Biochemist: The target is a HIRAN domain-containing protein from Bacteroidota, and the binder is a 63-residue minibinder.

Target sequence: MGSSGSGNFSDYSGNKPSGGSGKSGGASDENKCEKAFTAMLEEIDRSSYYIKTKDVPKVGEEINISFDKRPIAISKEGLIIGYLPTKFNYIKMCLDDGYTYIGRVASSSSGLVAAVSIDVIPSY

Starting binder: NDIRLEEIRQIFMRARGAYMALVDRALRRGPGSVDPREFRQTRRWFLLVSRPKLRFLRARAAQ

Backbone model:
Amino acid sequence: MGSSGSGNFSDYSGNKPSGGSGKSGGASDENKCEKAFTAMLEEIDRSSYYIKTKDVPKVGEEINISFDKRPIAISKEGLIIGYLPTKFNYIKMCLDDGYTYIGRVASSSSGLVAAVSIDVIPSY
Amino acid sequence: NDIRLEEIRQIFMRARGAYMALVDRALRRGPGSVDPREFRQTRRWFLLVSRPKLRFLRARAAQ
């Protein structure tokens, strides 16, 4: 699926065949489950955390990653803070394979629109 | 690939910056100026992001 590559990126499929199998940059060596990432959380103002505390988590708060229909960020106390964007849906497969993740609130605000971003790394 | 390498670099820089800011505050204003829980959490995070496996990815991003 991913190797069929449509290219908004200028790495044209027509150009890549000239690299042959000797091109080691292929996705086959890259394990998405081992990657760190940053994400803007979604649906924060409807989350258990927001409803219970009337606030968003502070910058620096530790969070964990889980999956319930979508990938979710969960506070240390077990409250859902928000959803990760759907591009992170691959996380379900990673969790099923035994990977775990720990994160930290990188930025947050509770002004007119609640906003939270998180930095996430795999737990080794 | 470059975007993913940049993300790990940014995560590391934020972790280091947060930790160094707390250390600096403690040195300038005394240890009571820093919440012990915040300090432990921030130091732990910096150490986690600094682990050897992630160090290789950061080095590639910093070229």

Where do they meet?

Structural biologist: The binder's two helices lie against target strands carrying F37, T38, I102 to R104, D119 and I121, and nearby loop residues. All structures and outcomes here are computed predictions about the interface, not measurements. Each variant is built on and compared with the reference, the best design so far.

Biochemist: With T42->D, is the predicted binding stronger or weaker?

Structural biologist: Much weaker. T42, in helix 2, hydrogen-bonds to the target's R104 and rests against it. Aspartate might seem a good partner for arginine, but this variant has no reliable placement on the target.

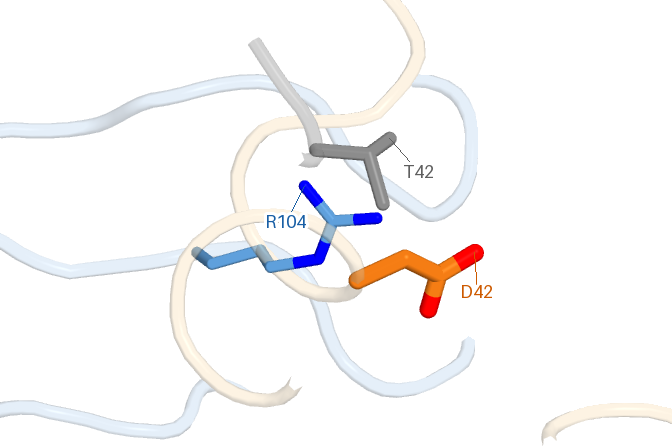
T42->D overlaid on the reference pose near target R104, with the old side chain gray, the new orange and target residues blue. In every panel, a dashed line is a polar contact in that particular model; only those that persist from model to model count as bonds in the text.

Biochemist: Gain, loss or no change from R14->H?

Structural biologist: A large predicted loss. From helix 1, R14 hydrogen-bonds to target T38 and forms a salt bridge with target D119. Histidine, shorter and mostly neutral, probably cannot do both, and no convincing complex emerges.

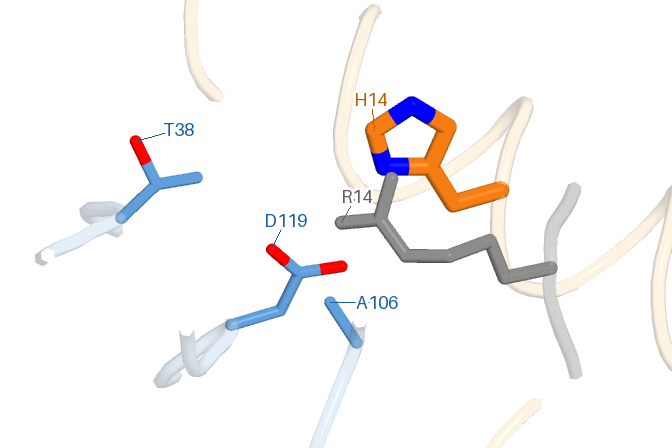
R14->H beside target T38, A106 and D119.

Biochemist: Is R4->K expected to increase affinity?

Structural biologist: No, little change is expected. R4, in helix 1, lies against the target's K35 despite their like charges. The pose shifts, but lysine keeps both that packing and the positive charge.

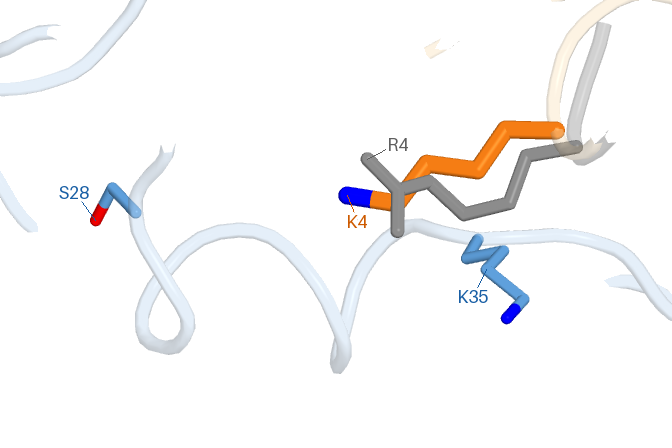
R4->K near target S28 and K35, with the reference overlaid on the new pose.

Biochemist: Would I11->V make a stronger or weaker binder?

Structural biologist: Far weaker, by prediction. I11, in helix 1, nestles against target A36, F37 and D119. Valine is only one carbon smaller, yet the docking becomes uncertain, suggesting this space needs filling.

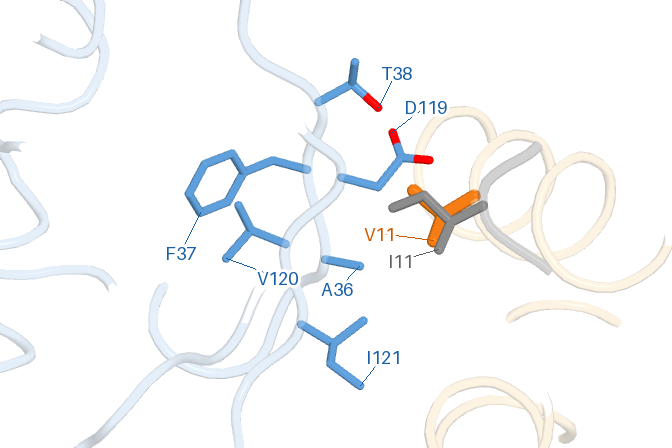
I11->V among target A36 to T38 and D119 to I121.

Biochemist: Any gain or loss from N1->R?

Structural biologist: Essentially none is predicted. The terminal asparagine only grazes target G25, and arginine finds no lasting partner.

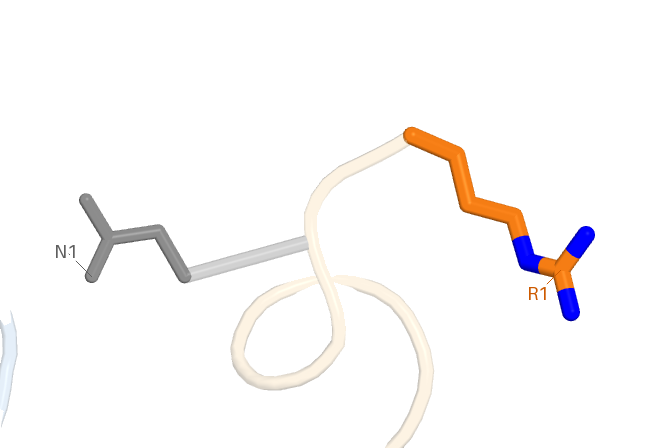
N1->R, with no target residue close enough to draw.

Biochemist: Should V49->A raise affinity?

Structural biologist: No, a decrease is expected. V49, in helix 2, sits against target I121, which alanine scarcely reaches. The binder shifts: its E7 picks up target F37 and T38, but its R51 and K53 lose their packing with target Y124, and its L54 leaves I121. Valine's bulk may help seat this helix.

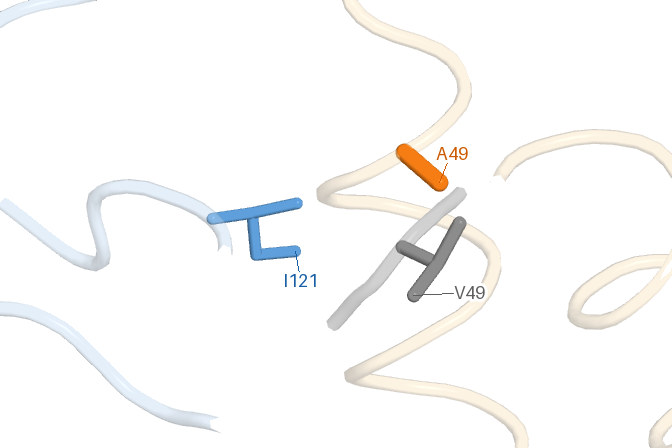
V49->A beside target I121.

Biochemist: Stronger or weaker with I11->Y?

Structural biologist: Much weaker in the prediction, with no dependable pose. Tyrosine's ring may be too large for isoleucine's place against target A36, F37 and D119. Together with valine, it suggests a tight requirement for size and shape.

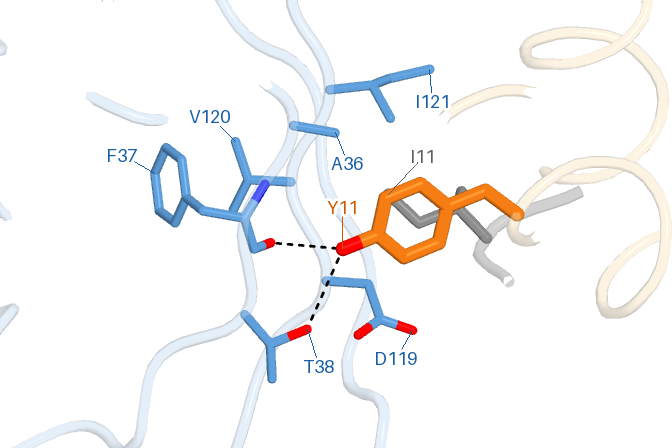
I11->Y among target A36 to T38 and D119 to I121.

Biochemist: Gain, loss or no change from I3->P?

Structural biologist: A predicted gain, and this becomes the reference. Neither residue holds a target contact, but the binder's E7 gains a hydrogen bond to the backbone of target T38. Proline is often comfortable at a helix's beginning, so it may help indirectly by setting up helix 1.

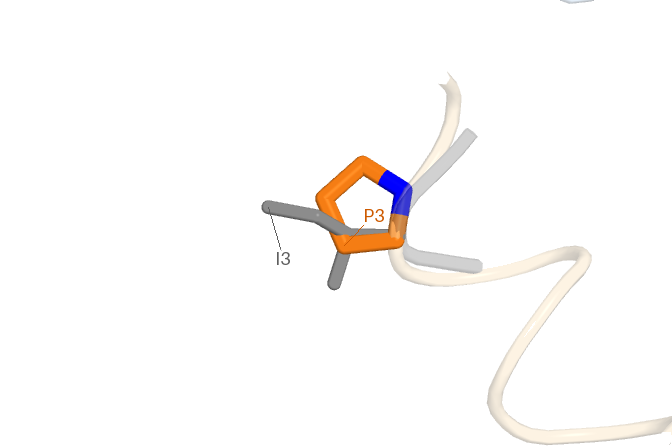
I3->P, with the previous reference overlaid on the new pose.

Biochemist: Is K53->F expected to improve affinity?

Structural biologist: No, it is expected to fall. In the current reference, K53 of helix 2 forms a salt bridge with target E34 and leans on target Y124. Phenylalanine cannot pair charges and keeps neither contact, and the pose moves.

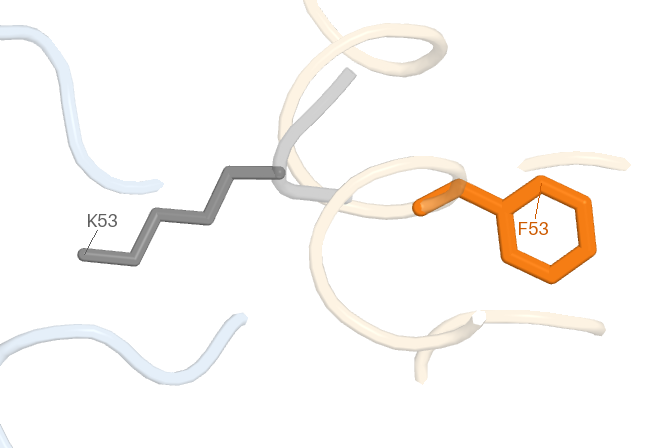
K53->F, with no target residue near enough to show.

Biochemist: Would you call the R60->L variant stronger or weaker?

Structural biologist: Neither; predicted binding is comparable. Late in helix 2, neither side chain steadily engages the target. The binder's I8 loses contact with target A36, apparently at little cost, and R60 stays.

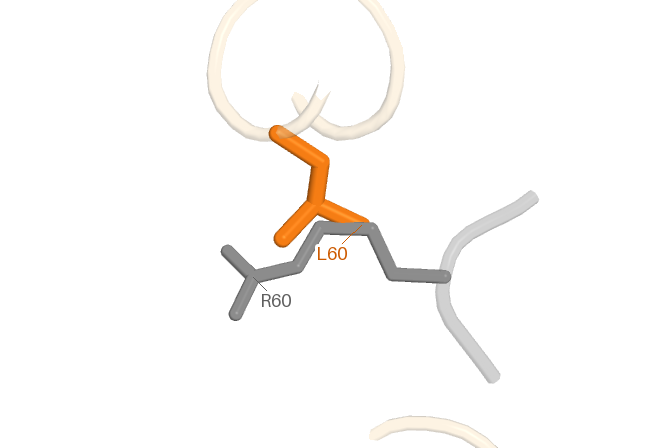
R60->L, with the reference overlaid on the new pose.

Biochemist: Does W45->E bring a gain, a loss or no change?

Structural biologist: A large computed loss. W45, in helix 2, spreads across target I102, G103, R104, D119 and I121. Glutamate replaces that broad ring with a smaller, charged group, probably unable to cover the patch, and the binder has no clear placement.

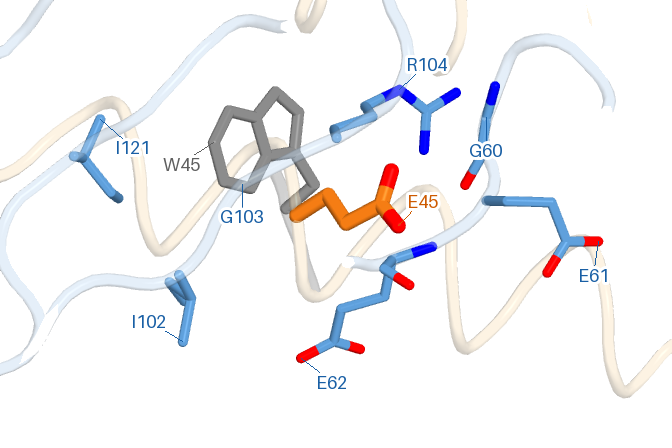
W45->E overlaid on the reference pose near target G60 to E62, I102 to R104 and I121.

Biochemist: Would you expect higher affinity from T42->Q?

Structural biologist: No, lower affinity is expected. Glutamine keeps the hydrogen bond to target R104 and adds one to the backbone of target G60, but loses threonine's packing against R104. The pose shifts, and binder I8 leaves target A36. Considering aspartate too, threonine's compact, uncharged shape may matter more than extra hydrogen bonding.

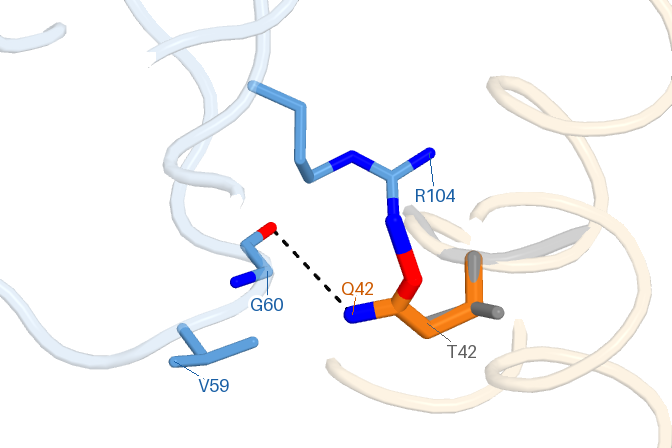
T42->Q near target V59, G60 and R104.

Biochemist: Does P52->A strengthen or weaken binding?

Structural biologist: It is predicted to strengthen it, and joins I3->P in the reference. Proline has no stable target contact, whereas alanine settles against target I121. As the pose adjusts, binder R55 meets target Y124. Proline within a helix disrupts backbone hydrogen bonding, so removing it may also regularize helix 2.

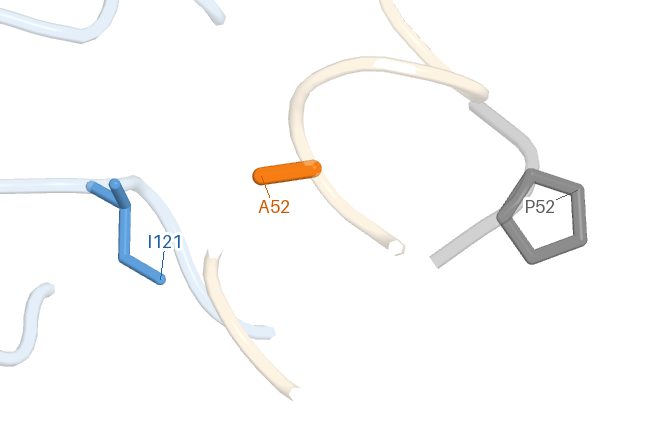
P52->A beside target I121.

Biochemist: Gain, loss or no change from W45->Q?

Structural biologist: A large predicted loss, with no trustworthy pose. Glutamine is neutral, so glutamate's charge alone cannot account for this position's sensitivity. Both probably lack the surface that tryptophan lays over target I102, R104 and I121.

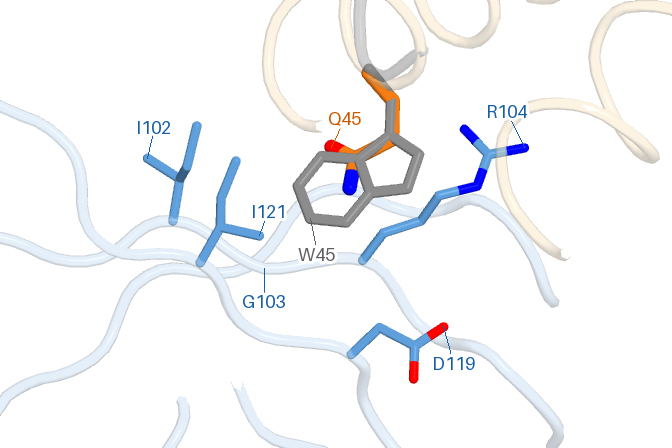
W45->Q overlaid on the reference pose near target I102 to R104, D119 and I121.

Biochemist: Is E7->P expected to increase affinity?

Structural biologist: No, it is expected to stay similar. E7, in helix 1, touches target F37 and hydrogen-bonds to the backbone of target T38. Proline merely brushes target A36 and F37, and binder R4 loses its packing with target K35. The contacts don't explain why this costs so little. E7 stays.

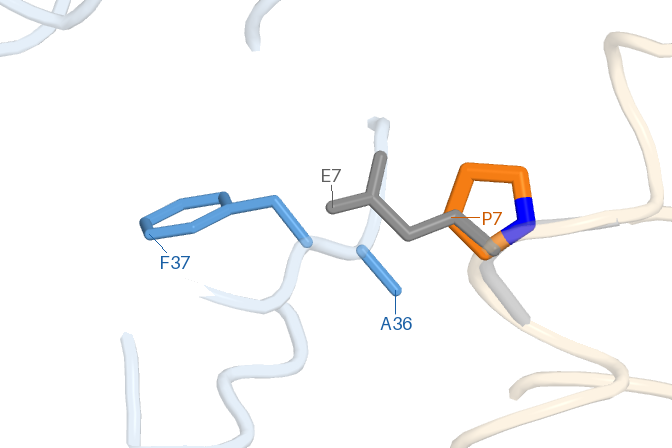
E7->P beside target A36 and F37.

Biochemist: Stronger or weaker with L27->R?

Structural biologist: Neither; modelled binding is about the same. This helix 1 position makes no persistent target contact with either a hydrophobic or a charged side chain, and the reference keeps leucine.

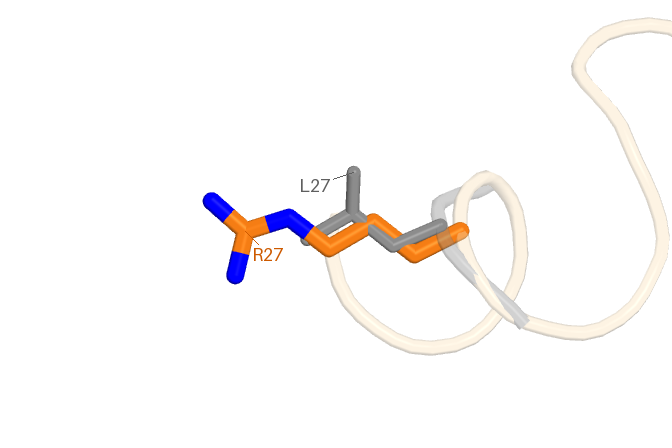
L27->R, with no target residue within drawing distance.

Biochemist: Gain, loss or no change from F56->E?

Structural biologist: A predicted gain, and it is kept. Phenylalanine, in helix 2, has no steady partner. Glutamate lies along target K35, forms a salt bridge with it and hydrogen-bonds to the backbone of target A36, so charge pairing plausibly helps. Meanwhile, binder R4 trades its packing against K35 for a hydrogen bond from its own backbone, and binder T42 loses its hydrogen bond to target R104.

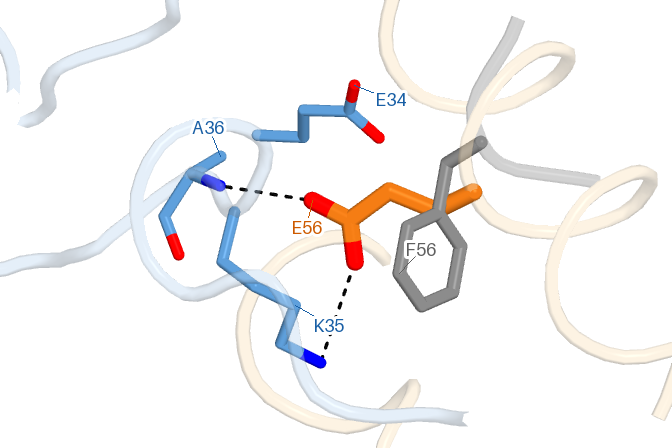
F56->E beside target E34, K35 and A36.

Biochemist: Which design ranks highest overall?

Structural biologist: The one combining I3->P, P52->A and F56->E. Its predicted binding is far better than the starting design's, and its interface is modelled with confidence.

Its sequence: NDPRLEEIRQIFMRARGAYMALVDRALRRGPGSVDPREFRQTRRWFLLVSRAKLRELRARAAQ

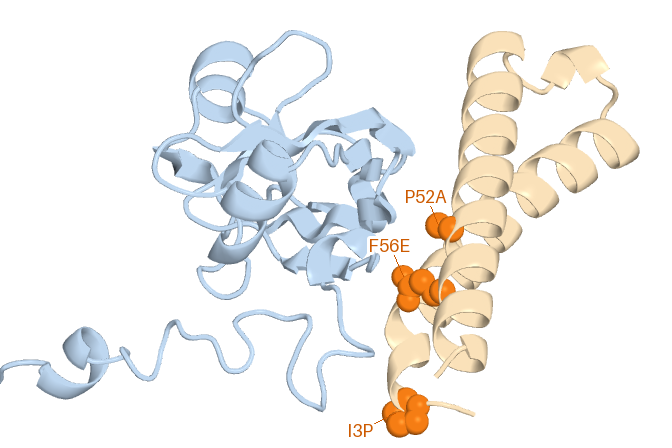
The final complex, with the target pale blue, the binder pale orange and side chains differing from the start as orange spheres.

Biochemist: So what does this target want from a binder?

Structural biologist: The predictions favor a broad aromatic at binder position 45 over the target's strands, isoleucine at 11 against target A36, F37 and D119, and arginine at 14 reaching target T38 and D119. Around target I121, they favor compact hydrophobic residues: valine at 49 and alanine at 52. They also prefer threonine at 42, lysine at 53, glutamate at 56 opposite target K35, and proline at 3, probably for indirect reasons.

They tolerate the substitutions tried at binder positions 1, 4, 7, 27 and 60. They argue against shrinking or enlarging I11, trimming V49, keeping proline at 52, trading T42 for aspartate or glutamine, removing the charge of R14 or K53, and replacing W45 with a smaller polar side chain.